# Mutating a minibinder against the sulfur reduction protein DsrE

## The sequences and the site

The target is the bacterial sulfur reduction protein DsrE: MKLAVILTKPPYGDVQAAEALRHSLGAVGDEIDLTMVLVDGGVLLSRKGQSQGETGYTNLGETLKDVVDMGGEVFADKTSLKECGLDVDDLIEGVQVVNGYDISERVRDADKTMIF

The starting design is a 70-residue helical minibinder: GRKMINKFVELLFEVGMRIYEQNGKSEQGKQMAIRVIKLLLKHGKKDNDLSDEEEEEILTRTLKEFEKNI

Folding the sequences together gives this model.
Amino acid sequence: MKLAVILTKPPYGDVQAAEALRHSLGAVGDEIDLTMVLVDGGVLLSRKGQSQGETGYTNLGETLKDVVDMGGEVFADKTSLKECGLDVDDLIEGVQVVNGYDISERVRDADKTMIF
Amino acid sequence: GRKMINKFVELLFEVGMRIYEQNGKSEQGKQMAIRVIKLLLKHGKKDNDLSDEEEEEILTRTLKEFEKNI
């Protein structure tokens, strides 16, 4: 089974990023093929150096690292990164930069899709 | 180009149908499929340098075909 989790919202002041990560971490923990897609403000989740004090929630950046380390694939949208002032060197290791066509192919290939 | 337009229409139609079917062919599933189609096209436009006219054609054709098949 393949699960796609699309995150559109930034990790700051919004529970949707935490919910997206909760589903994603649960999926990799259950050996489900996970694809996370980060678009718009959601790409901020992939930024290095986030701490607990920056979000008001659990350290979401460390949870994303756990998802990657457990074999989940995490994709950040190229133009969304530029709009947020991020380049590839700013991203958590293992996050892959993709374009909108690539994102659409990965969502098409999923057996279930969630959007946050 | 027309080739890129046709590729996007086919791809986004397939996404829409999969999401609709994944959600039991419900009205909520229909609305989620449309939401995801629009989201993916938004980023497809930006990342692949589609014009406003190309974007509108892709969206119109995709949604027309989606509505026809549900």
């Amino acid at each position: 089974m393949k699960l796609a989790v699309i995150l559109t919202k930034p990790p700051y002041g919004d529970v949707q990023a935490a919910e997206a990560l909760r589903h994603s971490l649960g999926a990799v923990g259950d050996e489900i093929d996970l694809t996370m897609v980060l678009v718009d403000g959601g790409v901020l989740l992939s930024r290095k150096g986030q701490s607990q004090g920056e979000t008001g929630y659990t350290n979401l950046g460390e949870t994303l690292k756990d998802v990657v380390d457990m074999g989940g694939e995490v994709f950040a949208d190229k133009t969304s990164l530029k709009e947020c002032g991020l380049d590839v060197d700013d991203l958590i290791e293992g996050v892959q930069v993709v374009n909108g066509y690539d994102i659409s192919e990965r969502v098409r290939d999923a057996d279930k899709t969630m959007i946050f | 180009g027309r080739k890129m337009i046709n590729k996007f229409v086919e791809l986004l139609f397939e996404v829409g149908m999969r999401i609709y079917e994944q959600n039991g062919k419900s009205e909520q599933g229909k609305q989620m499929a449309i939401r995801v189609i629009k989201l993916l096209l938004k980023h497809g436009k930006k990342d692949n340098d589609l014009s406003d006219e190309e974007e509108e054609e892709i969206l119109t054709r995709t949604l027309k075909e989606f509505e026809k098949n549900i």

Nothing here rests on measurement; every structure and every effect on binding is predicted.

The site includes a target helix carrying G100, Y101, S104, V107 and R108, which leads through a loop at A110 and D111 into a strand from K112 to F116. Another part offers T8, V39 and T79, together with the acidic D40, D77 and E83.

Binder helix 1 lies along the target helix and reaches the loop and strand. Binder helix 2 runs from the strand to the acidic region. Each candidate is made from the best design so far and compared with it.

## Candidate 1: Q22→N

Given Q22→N, the model expects greatly diminished binding. On binder helix 1, Q22 hydrogen-bonds to the target backbone at A110, D111 and T113 and rests against D111 and K112. Asparagine keeps only the contacts with D111, and binder R18 also loses its hold on target R108. The amide is the same but the side chain is one carbon shorter, so reach probably matters here. Q22 stays.

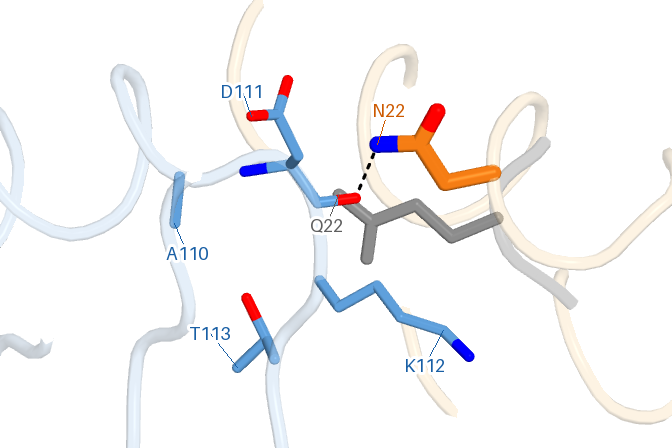
Q22→N, with the old side chain in gray, the new one in orange and target A110, D111, K112 and T113 in blue. In every panel, a dashed line is a polar contact in that particular model; the text follows the consensus of the predictions, so the two can differ.

## Candidate 2: R18→L

The predicted affinity of the R18→L variant is much lower than that of the best design so far. R18, on binder helix 1, lies against target R108, hydrogen-bonds to the backbone of R108 and A110, and forms a salt bridge with D111. Leucine retains just the packing against R108, while binder Q22 loses its bond to A110. A likely problem is that leucine covers polar backbone groups without offering them a partner. The mutation is dropped.

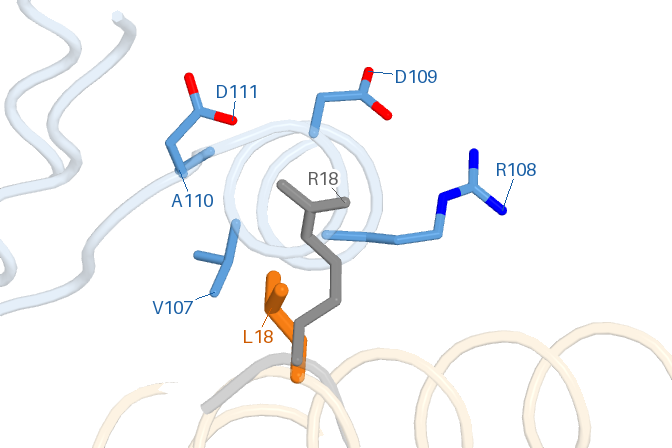
R18→L beside target residues V107 through D111.

## Candidate 3: E14→W

In the prediction, E14→W leaves the binder holding the target about as tightly. E14, on binder helix 1, both touches target R108 and pairs with its charge. Tryptophan gives up the salt bridge but stays against the arginine. Either the charge pair contributes little, or the broad aromatic ring makes up for it. With no gain, E14 is retained.

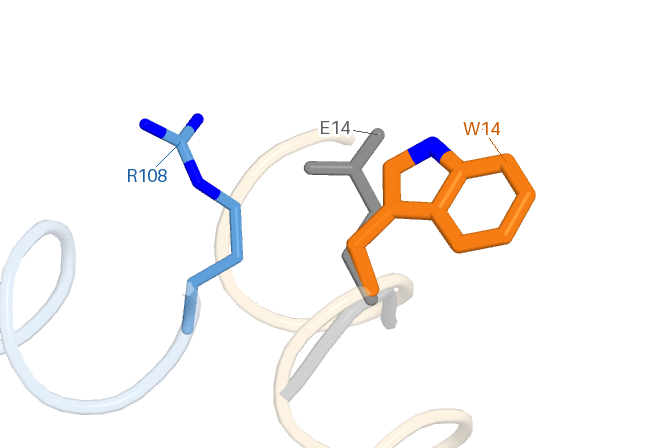
E14→W next to target R108.

## Candidate 4: L11→H

With L11→H, the modelled complex seems far more loosely bound. L11 projects from binder helix 1 into a patch formed by target Y101, S104, E105 and R108. The histidine variant cannot be placed reliably on the target, so its contacts are unknown. Plausibly, a flat, polar ring is a poor substitute for leucine among the nonpolar portions of these side chains. The design keeps L11.

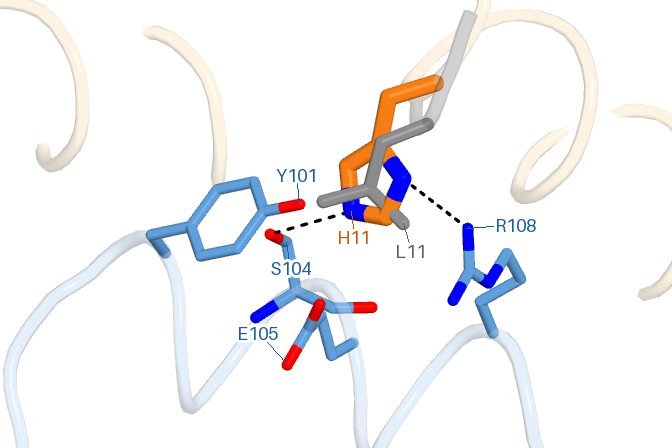
L11→H among target Y101, S104, E105 and R108.

## Candidate 5: R18→Y

For the R18→Y variant, computed binding is much weaker than that of the best design so far. Arginine's links to target R108, A110 and D111 have no counterpart to examine, because no dependable bound arrangement emerges. Taken with leucine, the result suggests that a bulky, largely nonpolar side chain is unwelcome where the target helix ends. Tyrosine is not adopted.

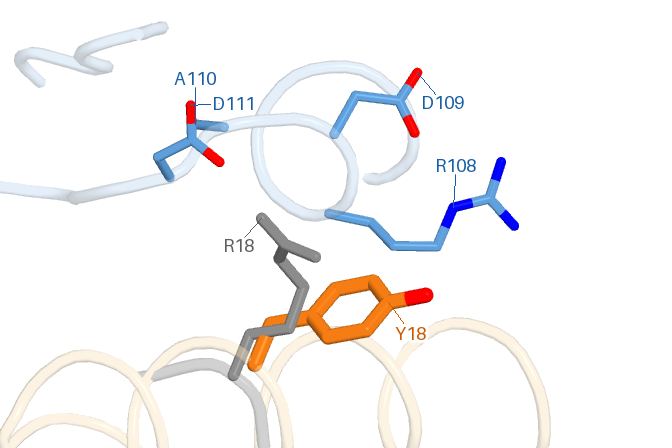
R18→Y with target R108, D109, A110 and D111.

## Candidate 6: R18→A

Modelled in complex with the target, the R18→A variant seems about equal as a binder. Alanine only grazes target R108 and gives up arginine's hydrogen bonds and salt bridge. Elsewhere, binder Q22 gains a hydrogen bond to target T113, and binder V15 loses contact with target V107.

R18 stays for now, but its contacts apparently bring little net benefit. Leucine and tyrosine therefore probably suffer from what they introduce, more than from the absence of arginine.

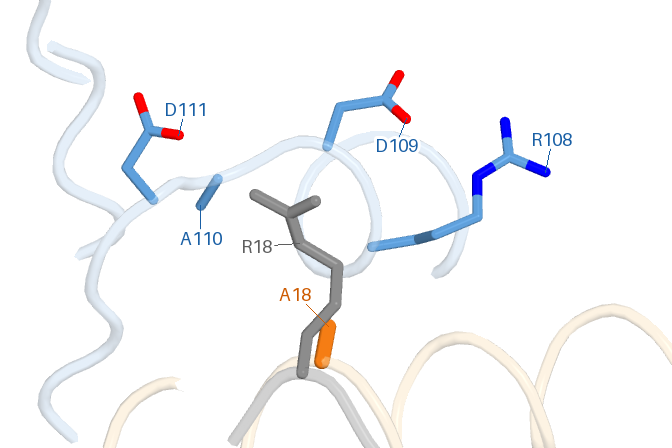
R18→A facing target residues R108 through D111.

## Candidate 7: V15→Y

Given V15→Y, binding is expected to fall sharply. V15, on binder helix 1, sits against target V107 and R108. The tyrosine variant has no trustworthy placement from which to read new contacts. A reasonable inference is that the two helices approach closely enough here to admit valine but exclude a large ring. V15 remains.

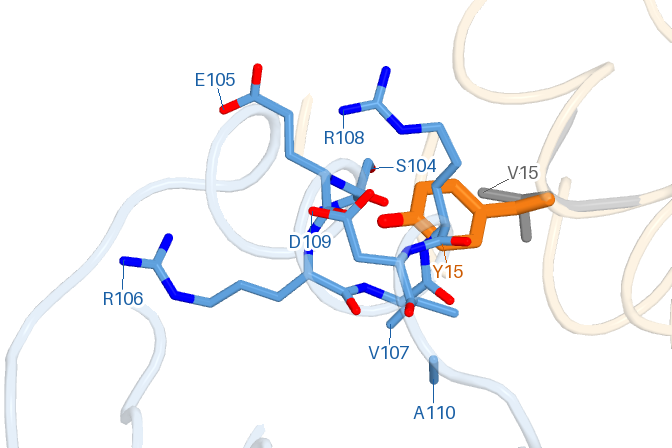
V15→Y, with the variant laid onto the earlier design's pose, beside target residues S104 through A110.

## Candidate 8: R18→N

Compared with the best design so far, the R18→N variant has a higher predicted affinity. Asparagine keeps a hydrogen bond to the backbone of target R108, while giving up the packing on that residue, the bond to A110 and the salt bridge with D111.

The end of a helix exposes backbone carbonyls, and a short amide can satisfy one with less loss of flexibility than arginine incurs. This reading also fits the other substitutions: alanine is small enough to be harmless, whereas leucine and tyrosine bring nonpolar bulk to a polar spot. R18→N is carried forward.

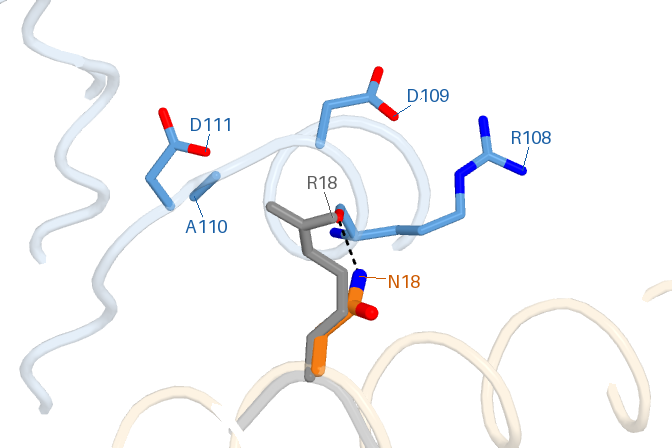
R18→N near target R108, D109, A110 and D111.

## Candidate 9: G44→I

G44→I is predicted to leave the binder gripping the target more tightly. G44, on binder helix 2, scarcely reaches target G100, whereas isoleucine settles against it. Since a target glycine has no side chain, the larger binder residue probably fills an open space.

Other contacts shift too. Binder N18 gains a hydrogen bond to the backbone of target A110, binder Q22 gains one to T113, and binder K46 now rests against target E83. Q22 loses its bond to the D111 backbone, and binder V15 and L40 lose contact with target V107. The benefit may thus be partly indirect. G44→I joins R18→N in the design.

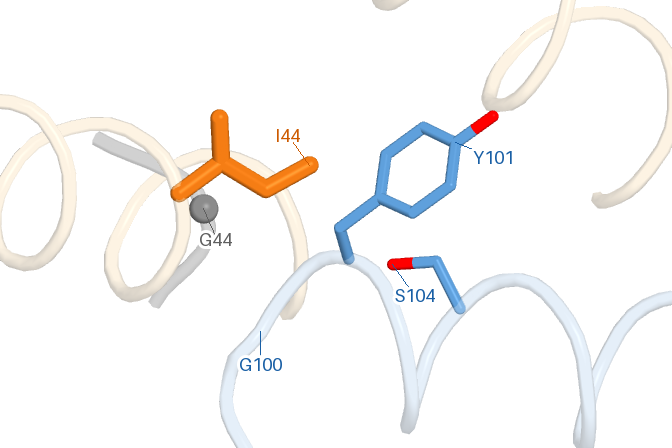
G44→I opposite target G100, Y101 and S104.

## Candidate 10: E65→K

With E65→K, the computed complex seems about as tightly bound. This position is on binder helix 3, and neither glutamate nor lysine makes a lasting contact with the target. Reversing a charge away from the interface apparently matters little, and E65 is left in place.

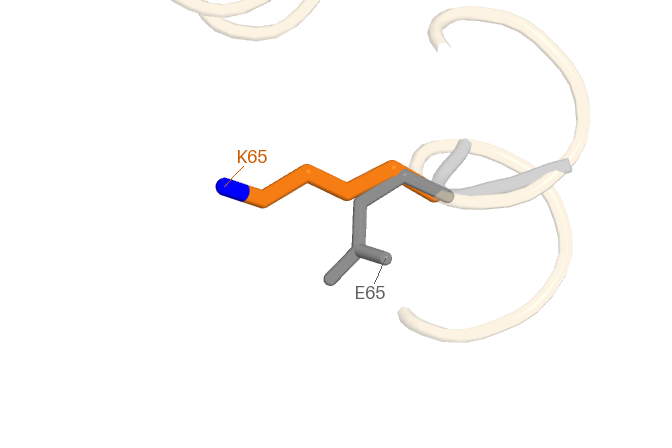
E65→K, with no target residue close enough to be drawn.

## Candidate 11: R35→Q

Predicted binding of the R35→Q variant is on par with that of the best design so far. R35, on binder helix 2, leans on I115 in the target strand, and glutamine does likewise. An isoleucine side chain offers no charge to pair with, so the contact probably uses the hydrocarbon stem that both residues share. R35 is kept.

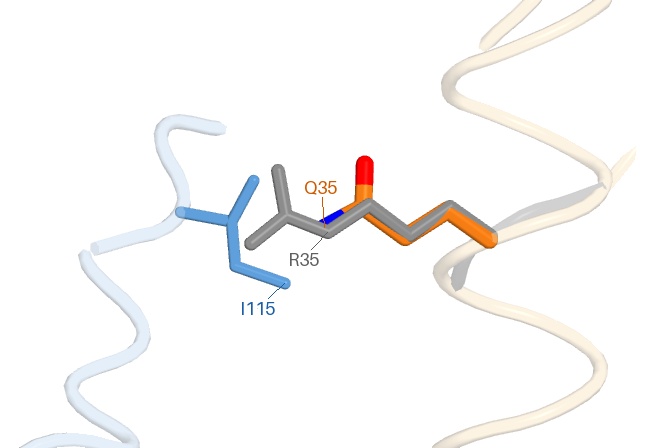
R35→Q alongside target I115.

## Candidate 12: H43→Y

The modelled H43→Y variant seems little different as a binder. H43, on binder helix 2, touches target V39 and hydrogen-bonds to D40 and D77. Tyrosine lies against V39 and D40 and keeps the bond to D40, but not that to D77.

Binder V15 and L40 pick up contacts with target S104 and V107, respectively, while binder L39 parts from target V39. Added packing may roughly offset the losses. The mutation is not carried forward.

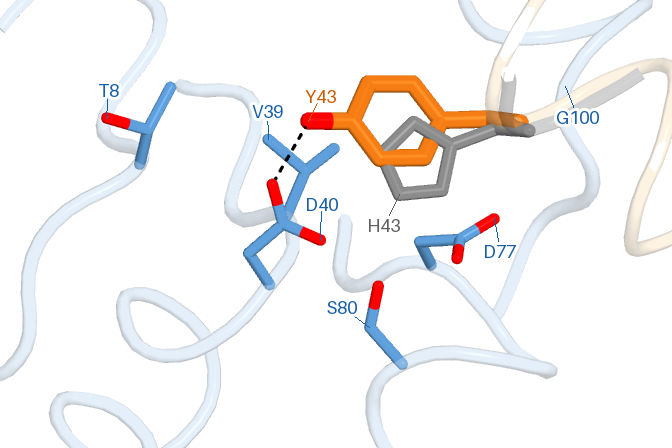
H43→Y amid target T8, V39, D40, D77, S80 and G100.

## Candidate 13: K7→E

Given K7→E, the model expects essentially unaltered binding. K7, on binder helix 1, rests on target Y101, whereas glutamate finds no stable partner. Binder F8 and L11 also cover Y101, which may explain why the lysine contact is dispensable. K7 stays.

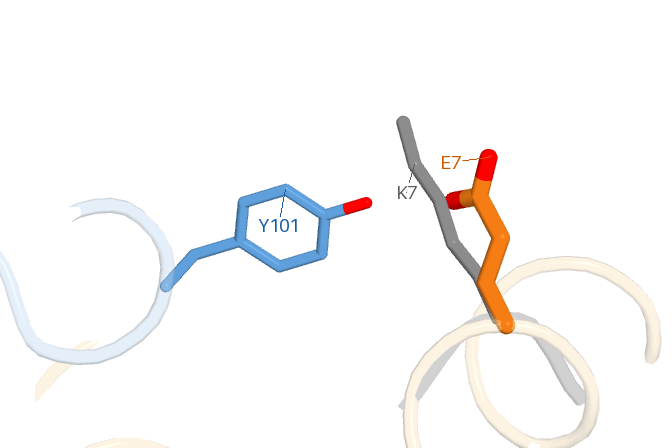
K7→E near target Y101.

## Candidate 14: N18→Y

The computed affinity of the N18→Y variant falls far below that of the best design so far. Binder N18 hydrogen-bonds to the target backbone at R108 and A110; with tyrosine, the binder's position on the target becomes uncertain. This echoes R18→Y, now in a design containing I44, and supports the idea that a large ring fits poorly against this stretch of backbone. N18 is retained.

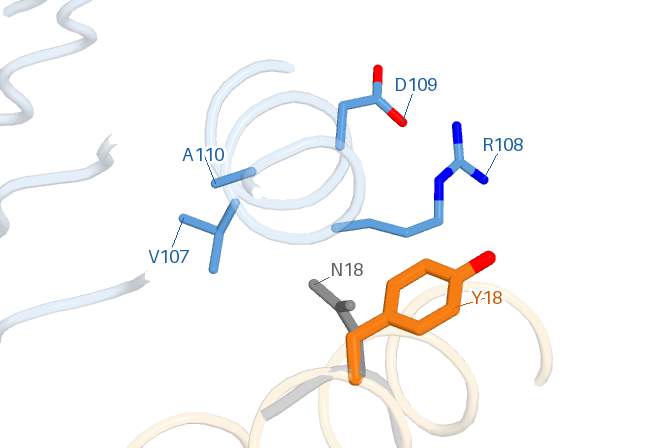
N18→Y with target V107, R108, D109 and A110.

## Candidate 15: K7→G

According to the prediction, K7→G leaves the binder attached about as tightly. Removing the side chain removes its contact with target Y101, as glutamate did. Glycine also tends to destabilize helices, yet no clear binding penalty appears. Both substitutions point to a peripheral role for binder position 7, which remains lysine.

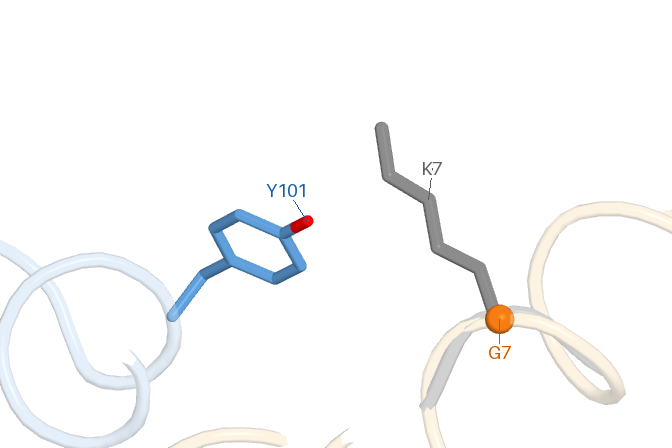
K7→G beside target Y101.

## Candidate 16: R35→W

With R35→W, the modelled complex holds together about as well as before. Tryptophan takes over arginine's contact with target I115. Meanwhile binder V15 gains contact with target S104, and binder L39 loses touch with target T8. Arginine, glutamine and tryptophan all reach I115 and fare alike, suggesting that extra nonpolar surface earns little here. The design keeps R35.

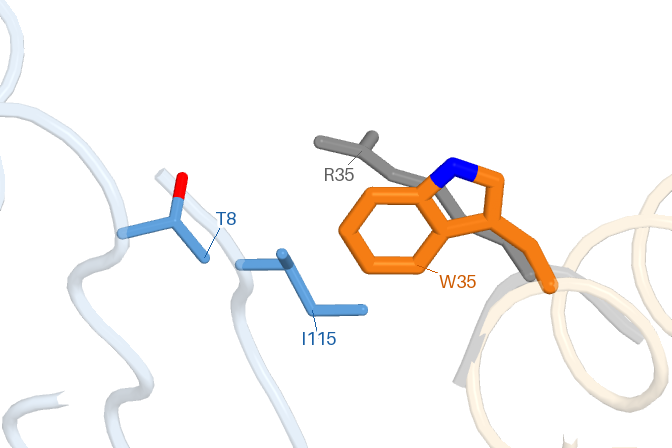
R35→W with target T8 and I115.

## Candidate 17: H43→K

For the H43→K variant, predicted binding is stronger than that of the best design so far. Histidine's contact with target V39 and its hydrogen bonds to D40 and D77 give way to a salt bridge with D40 and packing against D77. Binder K42 loses its own salt bridge to D40, so that aspartate effectively changes partners. Binder V15 and L40 gain contacts with target S104 and I103, respectively, while binder L39 leaves target T8.

Lysine carries a full positive charge, which probably suits the neighbouring aspartates better than a mostly neutral histidine or a tyrosine does. H43→K is carried forward with R18→N and G44→I.

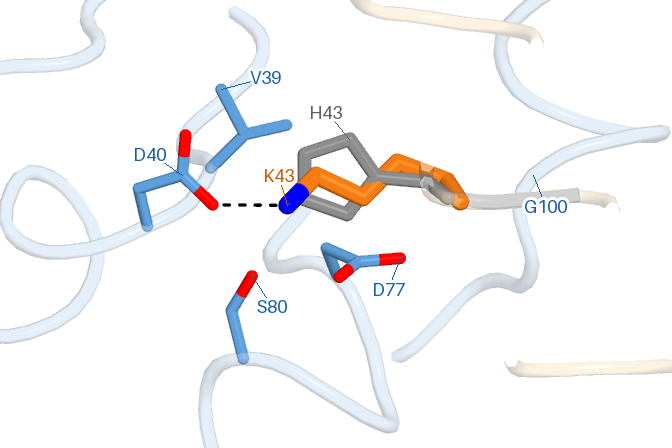
H43→K among target V39, D40, D77, S80 and G100.

## Candidate 18: G1→S

In its modelled complex, the G1→S variant seems neither a stronger nor a weaker binder. Neither residue at the binder's N-terminus engages the target consistently. Binder L39 regains contact with target T8, though nothing at position 1 explains why. G1 is kept.

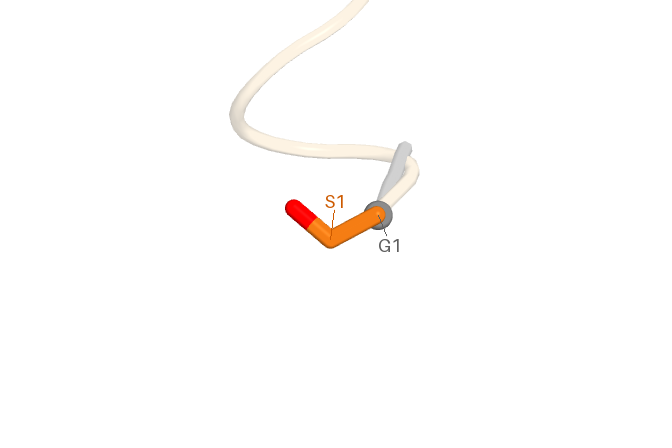
G1→S, with no target residue near enough to appear.

## Candidate 19: D47→S

Given D47→S, expected binding is about the same. D47, on binder helix 2, touches target N99 and hydrogen-bonds to the G100 backbone, but sits near the like charge of target D77. Serine keeps the hydrogen bond and sheds both the charge and the N99 contact.

Binder L40 and K43 gain packing against target V107 and V39, respectively. However, binder V15 leaves target S104, and binder N18 loses its bonds to the target backbone at V107 and A110. Any relief from repulsion may be cancelled by these losses, and D47 stays.

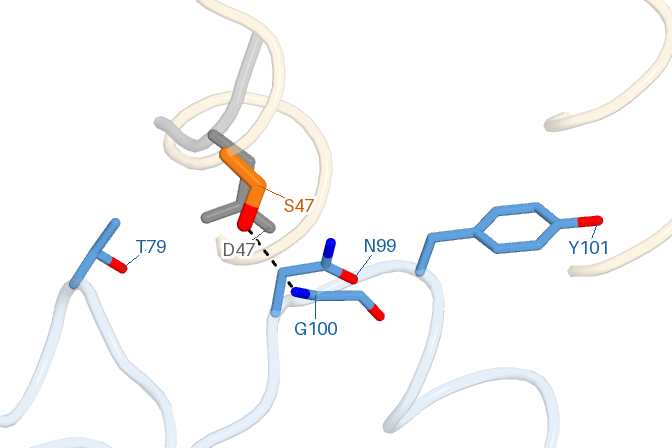
D47→S next to target T79, N99, G100 and Y101.

## The resulting design: R18→N + G44→I + H43→K

The best design overall has this sequence: GRKMINKFVELLFEVGMNIYEQNGKSEQGKQMAIRVIKLLLKKIKKDNDLSDEEEEEILTRTLKEFEKNI

It is predicted to bind far better than the starting design, and its interface is modelled with confidence.

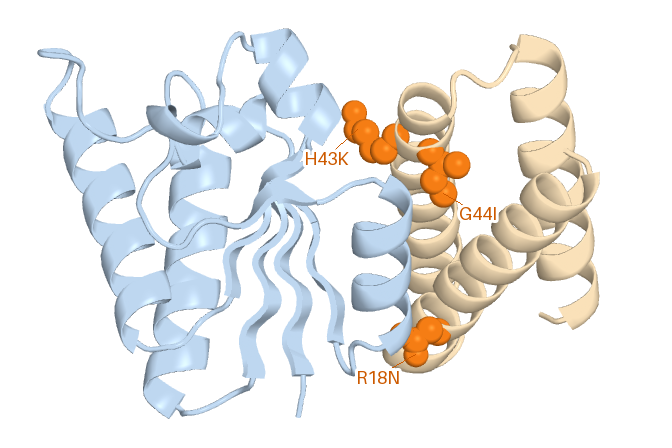
The whole final complex, with the target in pale blue, the binder in pale orange and the side chains from R18→N + G44→I + H43→K as orange spheres.

## What DsrE wants from a binder

Along binder helix 1, the predictions favor aliphatic side chains against the target helix: leucine at 11 and a compact valine at 15. Where that target helix turns into loop and strand, they favor amides that hydrogen-bond to the backbone. Length appears important, with the shorter asparagine preferred at 18 and the longer glutamine at 22.

Along binder helix 2, they favor lysine at 43, beside target D40 and D77, and the nonpolar bulk of isoleucine at 44, over target G100. Binder F8, I19, M32, V36, L39 and L40 supply further packing, and K46 pairs with target E83, although no mutation tests these roles. Binder positions 1, 7, 14, 35, 47 and 65 tolerate the substitutions tried without clear gain.

The predictions argue against histidine at 11, tyrosine at 15, leucine or tyrosine at 18, and a shortened amide at 22. They also give no reason to preserve every salt bridge: those at binder positions 14 and 18 can be given up without a predicted loss when the replacement suits its surroundings.